Scientist: The target is a nucleotidyltransferase domain-containing protein from Bacteria, with this sequence: MSRLPTGKCSRIGYCRMKTRRAQMETKTSDIYDIVSSLLTCDPYRIVLFGSHALGTEETGSDIDLLVILDSEVISQTYEERMQRRLVVRKRIEAINRLVPIDLIVYTKAEYELLQRHGTSFLNEIESLGKILYEKAS
The binder is a 93-residue minibinder, and the starting sequence is: QKKIDTEELKKMLKEAKKDMKKEAKESGYEYKIFKQVIKQFIQMLEELDGDKNAEELLSVLMKIEDKFSGKTSSAVNYFFENIKLILLIAISR

Predicted starting complex, target first:
């Protein structure tokens, strides 16, 4: 990003005129590559949500993903949960350099706890999201 | 009723705020909403007595979430869900 202290430079203008975001339009092949890369984390379910799931995405829109891992572990601290998220994010790091990805990660046990409470955010994802992968029972 | 250590919760909120800044794009609108949510939650924590009931805090958080319903990004909603999870774990123990 072109955030120099002066707030003005040719690189700021160059970055704004650069078509990097337009050239990084999300493609169906990118979603397949993302799912393939995530399989090594032993996911239980991967859900696409947000604008890409609704077909309303604009150029440069984030791919919004919910990844539920096949695990009964309940993280005891916020930091432990964020470390698990980092592990998952590293699986898609190469693709994420080209396409912006917004990643939400829970274990199955954590997701079930939130789901039993009935949060409006997760209910929206379940009703409007697209399941990209679901582990067979 | 399970009680939450207020200082530990404030520490967790500060860490979540740092993570939110790194992950969220600092558009004026998204970040302003996030800051308002954090400010209101901290303010409500300071108005309560020293002993905080996890169920009461969850109720407060859900009221704040409802107030901003439809105005929040997925990053802000993820923050809400992470705090809910902390409280739900405390309730389940």
Every structure and every binding outcome we discuss comes out of a model; none has been measured.

Scientist: First, N77Q/L85M, both on helix 4. The binder's Asn77 packs against target Phe121, and its Leu85 sits among target Arg81, Tyr106, Glu110, Leu113 and Leu114. If this variant were made, would it lose grip on the target?

Colleague: Yes, its grip is predicted to loosen, so the starting sequence remains the working design. Neither new side chain gets a reliable modelled position, so the contacts offer no explanation, and the two edits can't be separated.

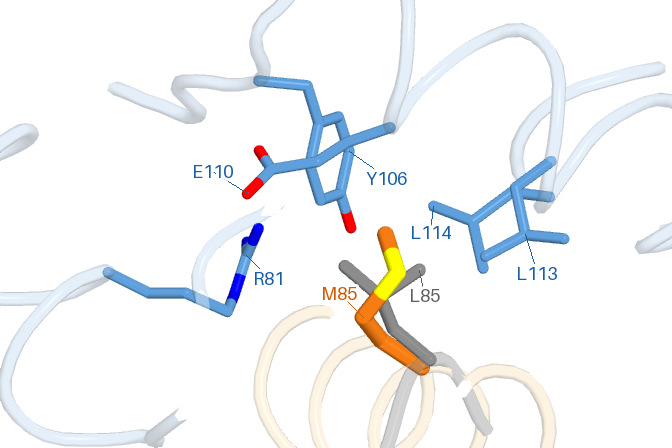
Close-up of L85M, with the old side chain in gray, the new one in orange and target residues Arg81, Tyr106, Glu110, Leu113 and Leu114 in blue. These views use one predicted model apiece and draw its polar contacts as dashes; the text goes by what most predictions agree on, which may be fewer bonds.

Scientist: Next is S74K/N82F, also on helix 4. The binder's Ser74 hydrogen-bonds to target Asp64, and its Asn82 rests on target Tyr78. Can I order it without worrying about losing binding?

Colleague: No, binding likely drops, according to the prediction, and the working design stands. Again the new side chains can't be placed with confidence, so which edit does the harm is open.

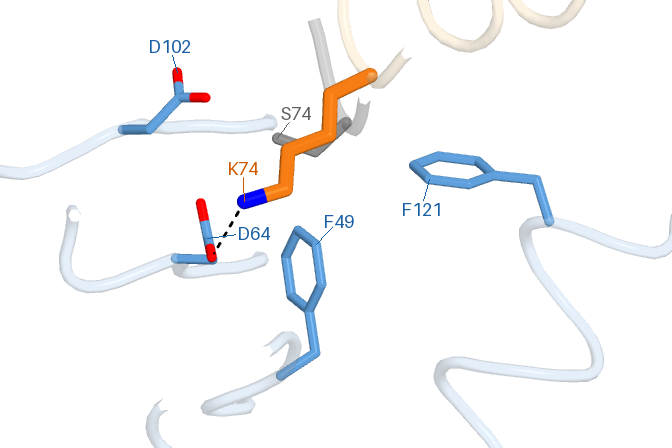
Close-up of S74K with target residues Phe49, Asp64, Asp102 and Phe121.

Scientist: Then E15K/A75M. The binder's Glu15, on helix 1, only grazes target Tyr78. Its Ala75, on helix 4, has no lasting contact with the target. Tell me if this variant compromises binding.

Colleague: It doesn't; the predicted binding is much stronger, and E15K/A75M becomes the working design. Lys15 now lies against target Tyr78, and Met75 reaches target Asp102. Both new side chains are longer than the old ones at the point of contact or carry a different charge, but the pair was changed together, so the credit is shared.

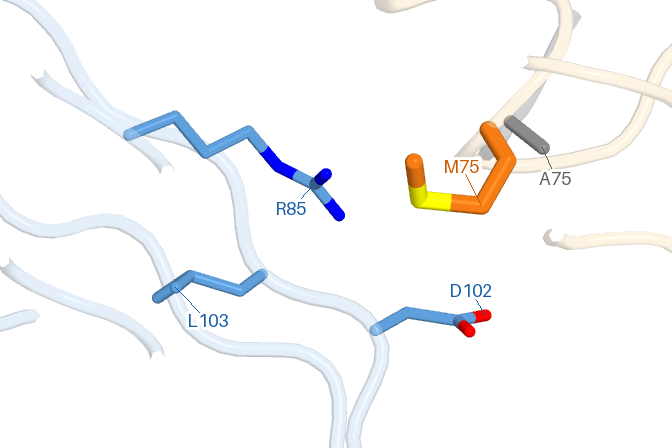
Close-up of A75M with target residues Arg85, Asp102 and Leu103.

Scientist: On that design, take S74K by itself. Ser74 now packs on target Phe49 as well as hydrogen-bonding to target Asp64. Would the variant lose grip?

Colleague: Yes, a looser grip is predicted, and the working design is unchanged. That happens even though Lys74 forms a salt bridge with target Asp64 and packs on Phe49, Asp64 and Phe121. The contacts don't explain the loss; they do show that an added salt bridge is no guarantee of better predicted binding.

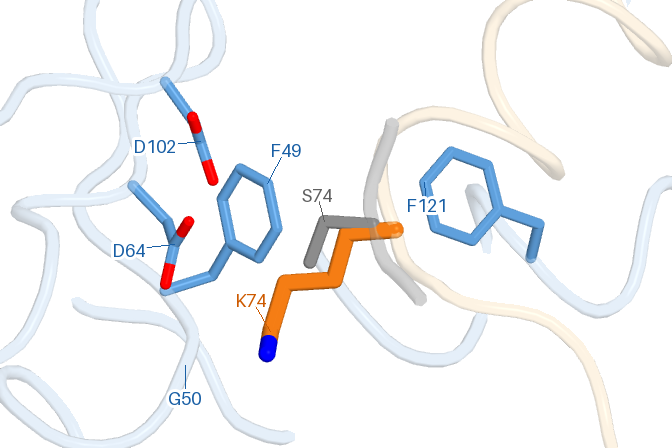
Close-up of S74K with target residues Phe49, Gly50, Asp64, Asp102 and Phe121.

Scientist: What about S74T/L88A? Ser74 has the contacts we just covered, and the binder's Leu88, further along helix 4, packs on target Leu113, Leu114 and His117. Is this one safe to order?

Colleague: No, the model expects binding to drop, and we keep the working design. Thr74 holds the hydrogen bond to target Asp64 and packs on Phe49 and Asp102. Ala88 keeps only Leu113, while the binder's Ile91 picks up His117. The smaller side chain at 88 is a likely contributor, but this pair can't prove it.

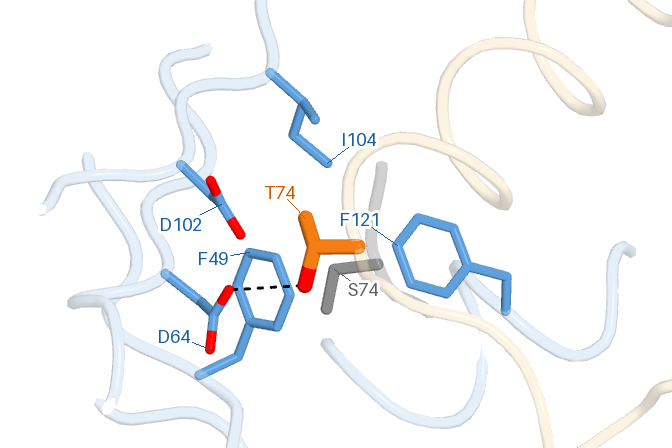
Close-up of S74T with target residues Phe49, Asp64, Asp102, Ile104 and Phe121.

Scientist: So test L88A alone, with Leu88 still against target Leu113, Leu114 and His117. Does it compromise binding?

Colleague: Yes, severely, by prediction, so Leu88 stays in the working design. Ala88 still meets Leu113 and His117 but loses Leu114. Elsewhere, the binder's Asn82 and Ile91 gain packing on target Arg81 and His117, and Glu81 no longer packs on Thr119. The probable reason is that alanine is too small to cover as much nonpolar surface as leucine.

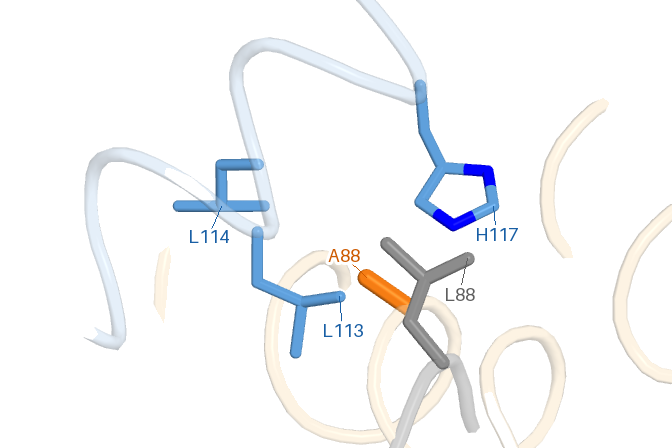
Close-up of L88A with target residues Leu113, Leu114 and His117.

Scientist: Over to helix 1 and M12K. The binder's Met12 packs on target Tyr78. If this variant were made, would its grip weaken?

Colleague: Yes, by a wide margin in the prediction, and the working design keeps Met12. Lys12 finds no lasting contact with the target. Its neighbors suffer too: Lys15 stops packing on target Tyr78, and Asp19 loses its hydrogen bond to that residue. It looks as if a nonpolar side chain is needed here, and a charged one gives up the packing.

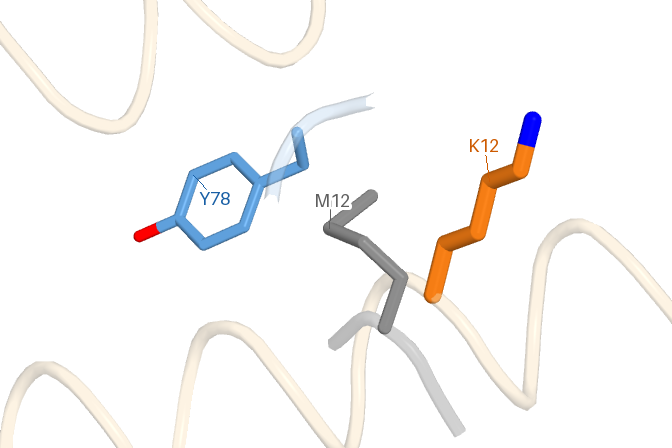
Close-up of M12K with target residue Tyr78.

Scientist: Now L85F/L88P on helix 4. Leu85 packs on target Arg81, Tyr106, Glu110, Leu113 and Leu114, and Leu88 on Leu113, Leu114 and His117. Could I order that pair without losing binding?

Colleague: No, a large drop is predicted, and the working design holds. No trustworthy pose comes out for either new side chain. Proline tends to disrupt a helix, which may be part of the problem, but the effect of L85F can't be judged from this pair.

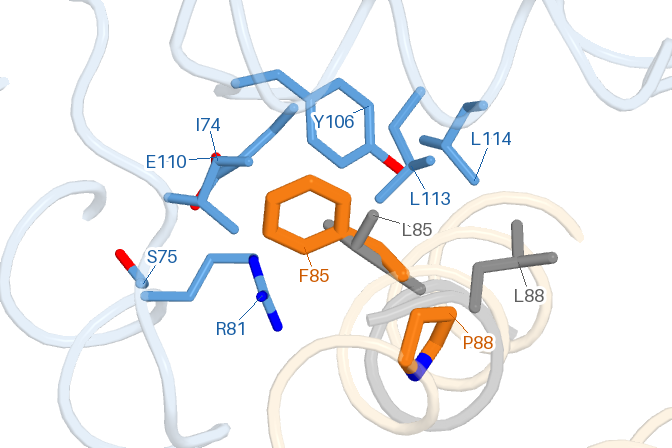
Close-up of L85F and L88P, with the variant laid onto the earlier design's pose, and target residues Ile74, Ser75, Arg81, Tyr106, Glu110, Leu113 and Leu114.

Scientist: Consider A16V/N82Q. The binder's Ala16, on helix 1, packs on target Tyr78; Asn82, on helix 4, has only passing contact with target Arg81, Met82 and Tyr106. Is binding compromised?

Colleague: No, it is predicted to strengthen, and A16V/N82Q joins the working design. Val16 still packs on target Tyr78. Gln82 packs on Tyr78 and Met82 and hydrogen-bonds to Arg81. Ser74 and Met75 also gain contacts, with target Asp102 and Phe121 and with Ile104, while Glu81 loses its packing on Thr119 and Phe121. Glutamine's extra length probably helps it reach Arg81, though A16V may share the credit.

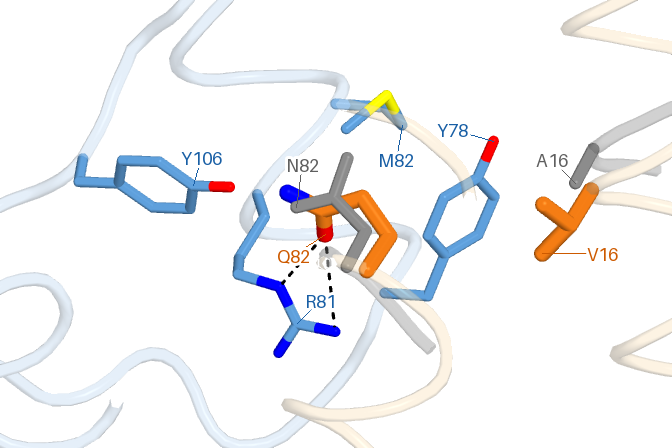
Close-up of N82Q and A16V with target residues Tyr78, Arg81, Met82 and Tyr106.

Scientist: Then M75V/Y78L on helix 4. Met75 packs on target Asp102 and Ile104. The binder's Tyr78 packs on target Met82, Arg85, Ile104 and Tyr106, and hydrogen-bonds to the backbone of Val105. Does the grip suffer?

Colleague: Yes, it is predicted to loosen greatly, so both old residues stay. Val75 has no lasting contact, and Leu78 keeps only Arg85. Ser74 and Glu81 also lose hydrogen bonds, to target Asp102 and Thr119. Leucine has no hydroxyl to replace tyrosine's hydrogen bond, a likely part of the loss, but M75V may matter as well.

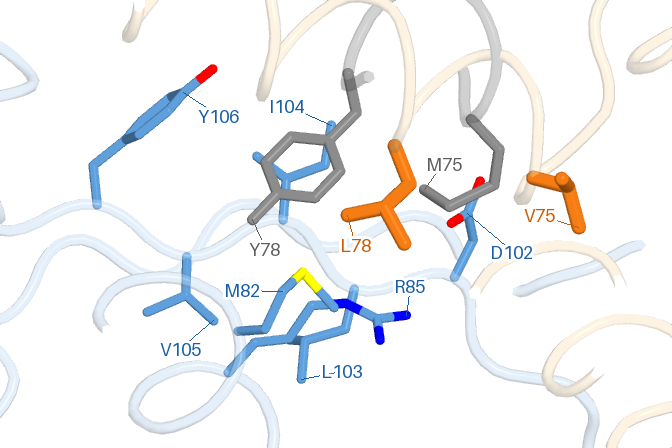
Close-up of Y78L and M75V with target residues Met82, Arg85, Asp102, Leu103, Ile104, Val105 and Tyr106.

Scientist: And K15G/Y78D? Lys15 packs on target Tyr78 and pairs with target Glu79, while the binder's Tyr78 has the contacts I just listed. Can it be ordered safely?

Colleague: No, binding is predicted to fall sharply, and the working design is kept. Gly15 loses touch with the target. Asp78 does form a salt bridge with target Arg85, a hydrogen bond to Tyr106 and packing on Tyr14 and Ile104, but the binder's Glu23 loses its salt bridges with Arg85 and Arg89. Aspartate's small, charged side chain probably can't stand in for a broad aromatic one, though K15G clouds the comparison.

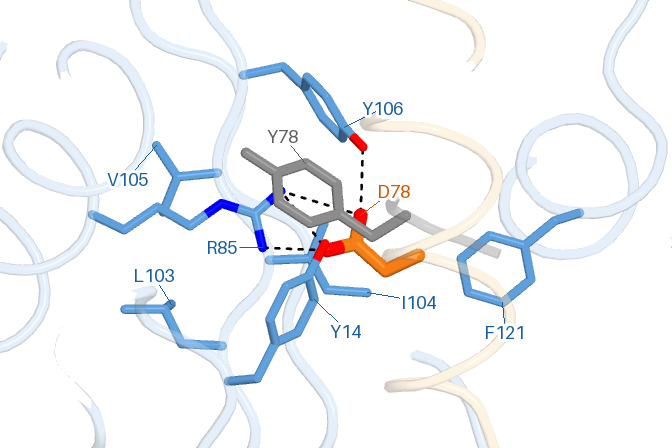
Close-up of Y78D with target residues Tyr14, Arg85, Leu103, Ile104, Val105, Tyr106 and Phe121.

Scientist: Try Q82M/R93N. Gln82 packs on target Tyr78 and Met82 and hydrogen-bonds to Arg81. The binder's Arg93, in the loop at the chain's end, hydrogen-bonds to target Gln76. Does this compromise binding?

Colleague: Yes, the prediction is weaker binding, and the edits are dropped. Met82 packs on target Tyr78, Arg81 and Met82 but can't keep glutamine's side-chain hydrogen bond, and Asn93 just brushes Gln76. Losing that polar contact may matter, but the pair leaves the cause unsettled.

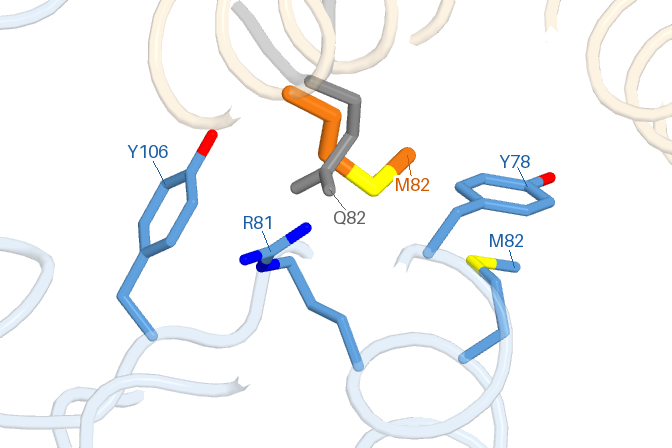
Close-up of Q82M with target residues Tyr78, Arg81, Met82 and Tyr106.

Scientist: Here is a single edit, I86S. The binder's Ile86, on helix 4, packs on target Tyr78. Would the variant hold on less tightly?

Colleague: No, its grip is predicted to tighten, and I86S enters the working design. Ser86 gives up the packing and hydrogen-bonds to target Arg81. Gln82 adds a hydrogen bond from its own backbone to Arg81, Phe79 packs on target Tyr78, and Lys84 on Leu114. A polar side chain beside a charged arginine is a plausible reason for the gain.

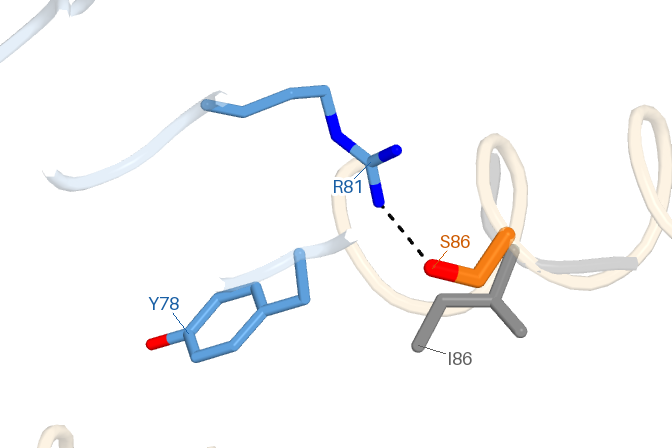
Close-up of I86S with target residues Tyr78 and Arg81.

Scientist: With Ser86 in place, what of L58M/E81Q? The binder's Leu58, on helix 3, has no lasting contact, and Glu81, on helix 4, packs on target Phe121. Should I expect to keep binding?

Colleague: No, a drop is predicted, and the working design stays put. Met58 remains out of contact. Gln81 keeps Phe121 and even gains a hydrogen bond to Thr119, so the contacts don't account for the result.

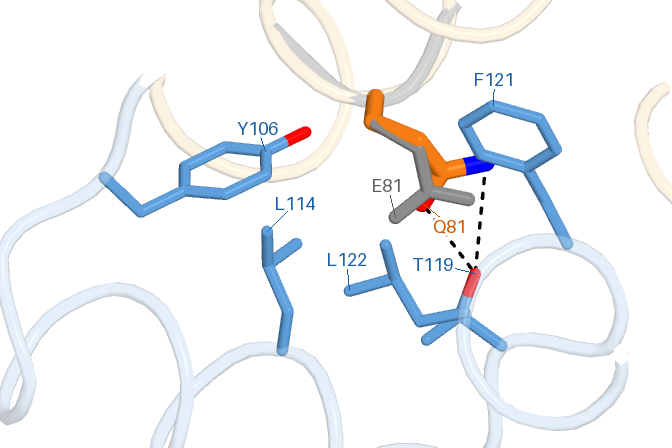
Close-up of E81Q with target residues Tyr106, Leu114, Thr119, Phe121 and Leu122.

Scientist: Next, V16Q/Y78L. Val16 packs on target Tyr78, and the binder's Tyr78 still spans target Met82, Arg85, Ile104 and Tyr106, with its hydrogen bond to the backbone of Val105. Is binding compromised?

Colleague: Yes, it is predicted to weaken, and neither edit is kept. Gln16 still packs on target Tyr78, whereas Leu78 retains only Arg85 and Ile104. The missing tyrosine hydrogen bond is again a reasonable suspect, though V16Q was changed alongside it.

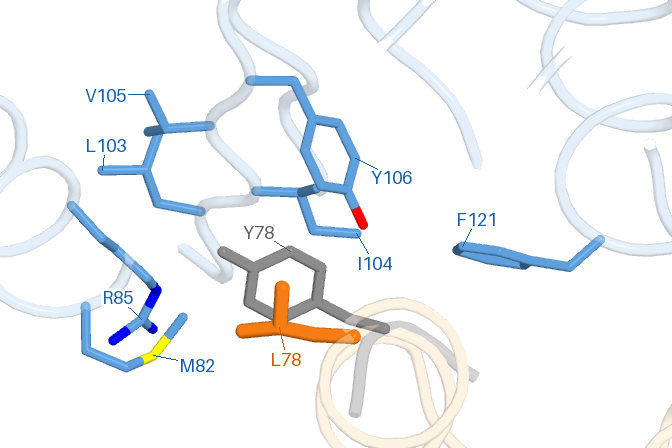
Close-up of Y78L with target residues Met82, Arg85, Leu103, Ile104, Val105, Tyr106 and Phe121.

Scientist: Now D19R/R93A. The binder's Asp19, on helix 1, packs on and hydrogen-bonds to target Tyr78; Arg93 now just skims target Gln76. Does the variant lose grip?

Colleague: Yes, somewhat weaker binding is what the model gives, and the working design survives. Arg19 has only light contact with target Tyr78 and Met82, and Ala93 has none that lasts. Lys15 gains a salt bridge with Glu79, which isn't enough to compensate. The lost hydrogen bond at 19 may be to blame, but the edits weren't separated.

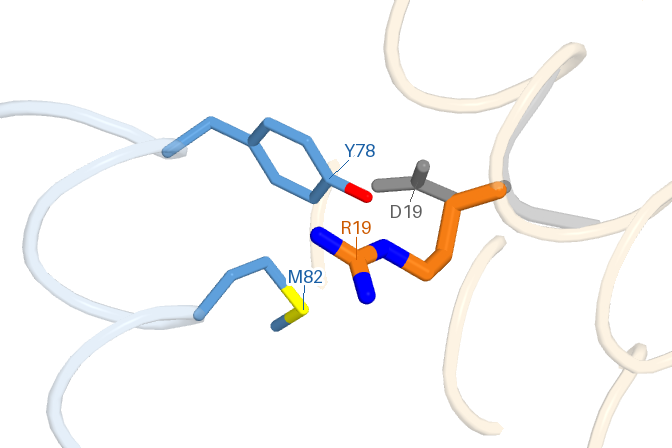
Close-up of D19R with target residues Tyr78 and Met82.

Scientist: Then R93N alone, starting from that same light touch on target Gln76. Can I order it without worrying?

Colleague: Yes, binding should hold about steady in the prediction. With no gain, the working design keeps Arg93. Asn93 hydrogen-bonds to Gln76, yet that changes little, so this loop position seems tolerant. It also hints that Q82M did most of the harm in the earlier pair, although the background has changed since.

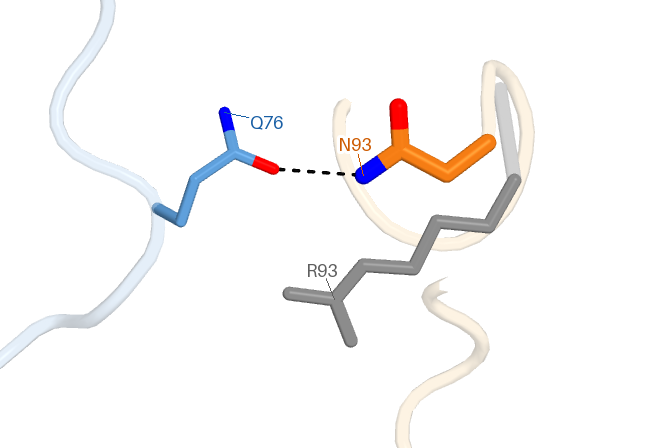
Close-up of R93N with target residue Gln76.

Scientist: Take M12I/L85E. Met12 packs on target Tyr78, and Leu85 on target Arg81, Tyr106, Glu110, Leu113 and Leu114. Tell me whether this harms binding.

Colleague: It does, by prediction, and the working design is retained. Ile12 merely grazes target Tyr78. Glu85 forms a salt bridge with Arg81 but sits close to Glu110, which has the same charge, and loses Tyr106, Leu113 and Leu114. That repulsion and lost nonpolar packing probably outweigh the salt bridge, with M12I a possible contributor.

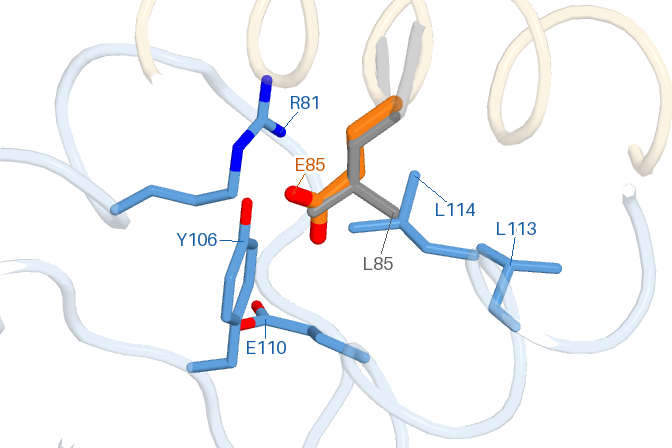
Close-up of L85E with target residues Arg81, Tyr106, Glu110, Leu113 and Leu114.

Scientist: And S86Q/L88T, on helix 4? Ser86 hydrogen-bonds to target Arg81, and Leu88 packs on target Leu113 and His117. Would the grip loosen?

Colleague: Yes, a looser grip is predicted, and the working design stands. Gln86 keeps Arg81 and adds a hydrogen bond to the backbone of Gln76, and Thr88 still packs on Leu113 and His117. Lys84 loses Leu114. Threonine is smaller and more polar than leucine, which may be why, but the pair doesn't settle it.

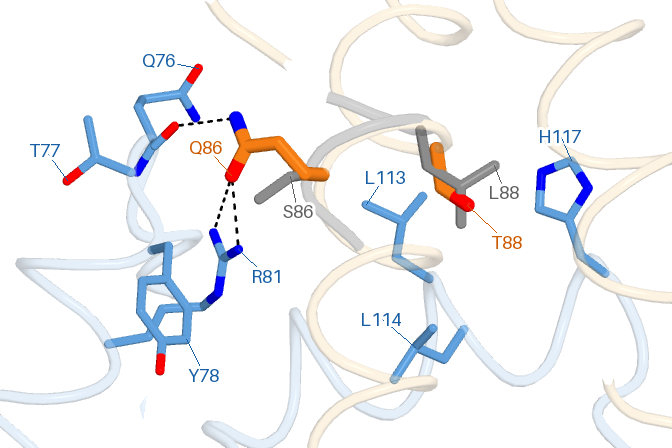
Close-up of S86Q and L88T with target residues Gln76, Thr77, Tyr78, Arg81, Leu113, Leu114 and His117.

Scientist: Which design comes out best overall?

Colleague: The one carrying E15K, A75M, A16V, N82Q and I86S, predicted to bind far better than the start: QKKIDTEELKKMLKKVKKDMKKEAKESGYEYKIFKQVIKQFIQMLEELDGDKNAEELLSVLMKIEDKFSGKTSSMVNYFFEQIKLSLLIAISR

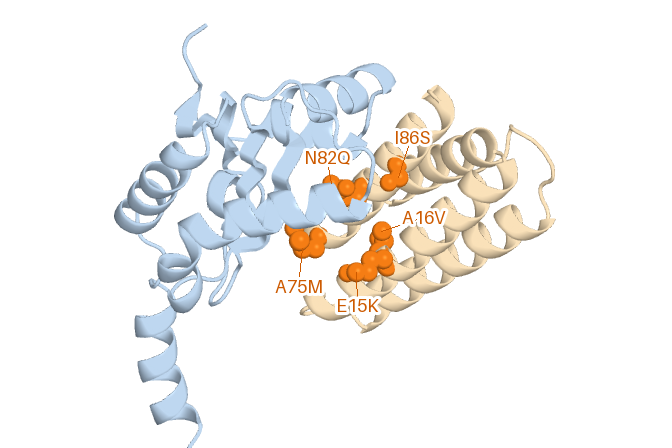
The whole final complex, with the target in pale blue, the binder in pale orange and the side chains that differ from the start as orange spheres.

Scientist: So what does this target want from a binder?

Colleague: The predictions favor a helix 4 that carries most of the interface. Its Leu88 should stay large and nonpolar, since alanine alone costs a great deal. Leu85 belongs in the same nonpolar patch, near target Leu113 and Leu114; methionine, phenylalanine and glutamate all accompany losses there, though always in pairs. Position 78 appears to want tyrosine, for its ring and its hydrogen bond to the Val105 backbone; leucine and aspartate fare worse, again only in pairs.

Around target Arg81, polar side chains look best: serine at 86, supported by a single edit, and probably glutamine at 82. Serine suits 74, where lysine alone does worse despite its salt bridge. Methionine at 75 came in with a large gain, shared with Lys15.

On helix 1, the side chains gather around target Tyr78. Met12 should stay nonpolar, because lysine alone is very costly, while Lys15, Val16 and Asp19 are reasonable to keep on less certain evidence. Position 93 can vary. Above all, avoid trimming the nonpolar contacts or putting charge into them, and don't count on a new salt bridge or hydrogen bond to repay what is lost.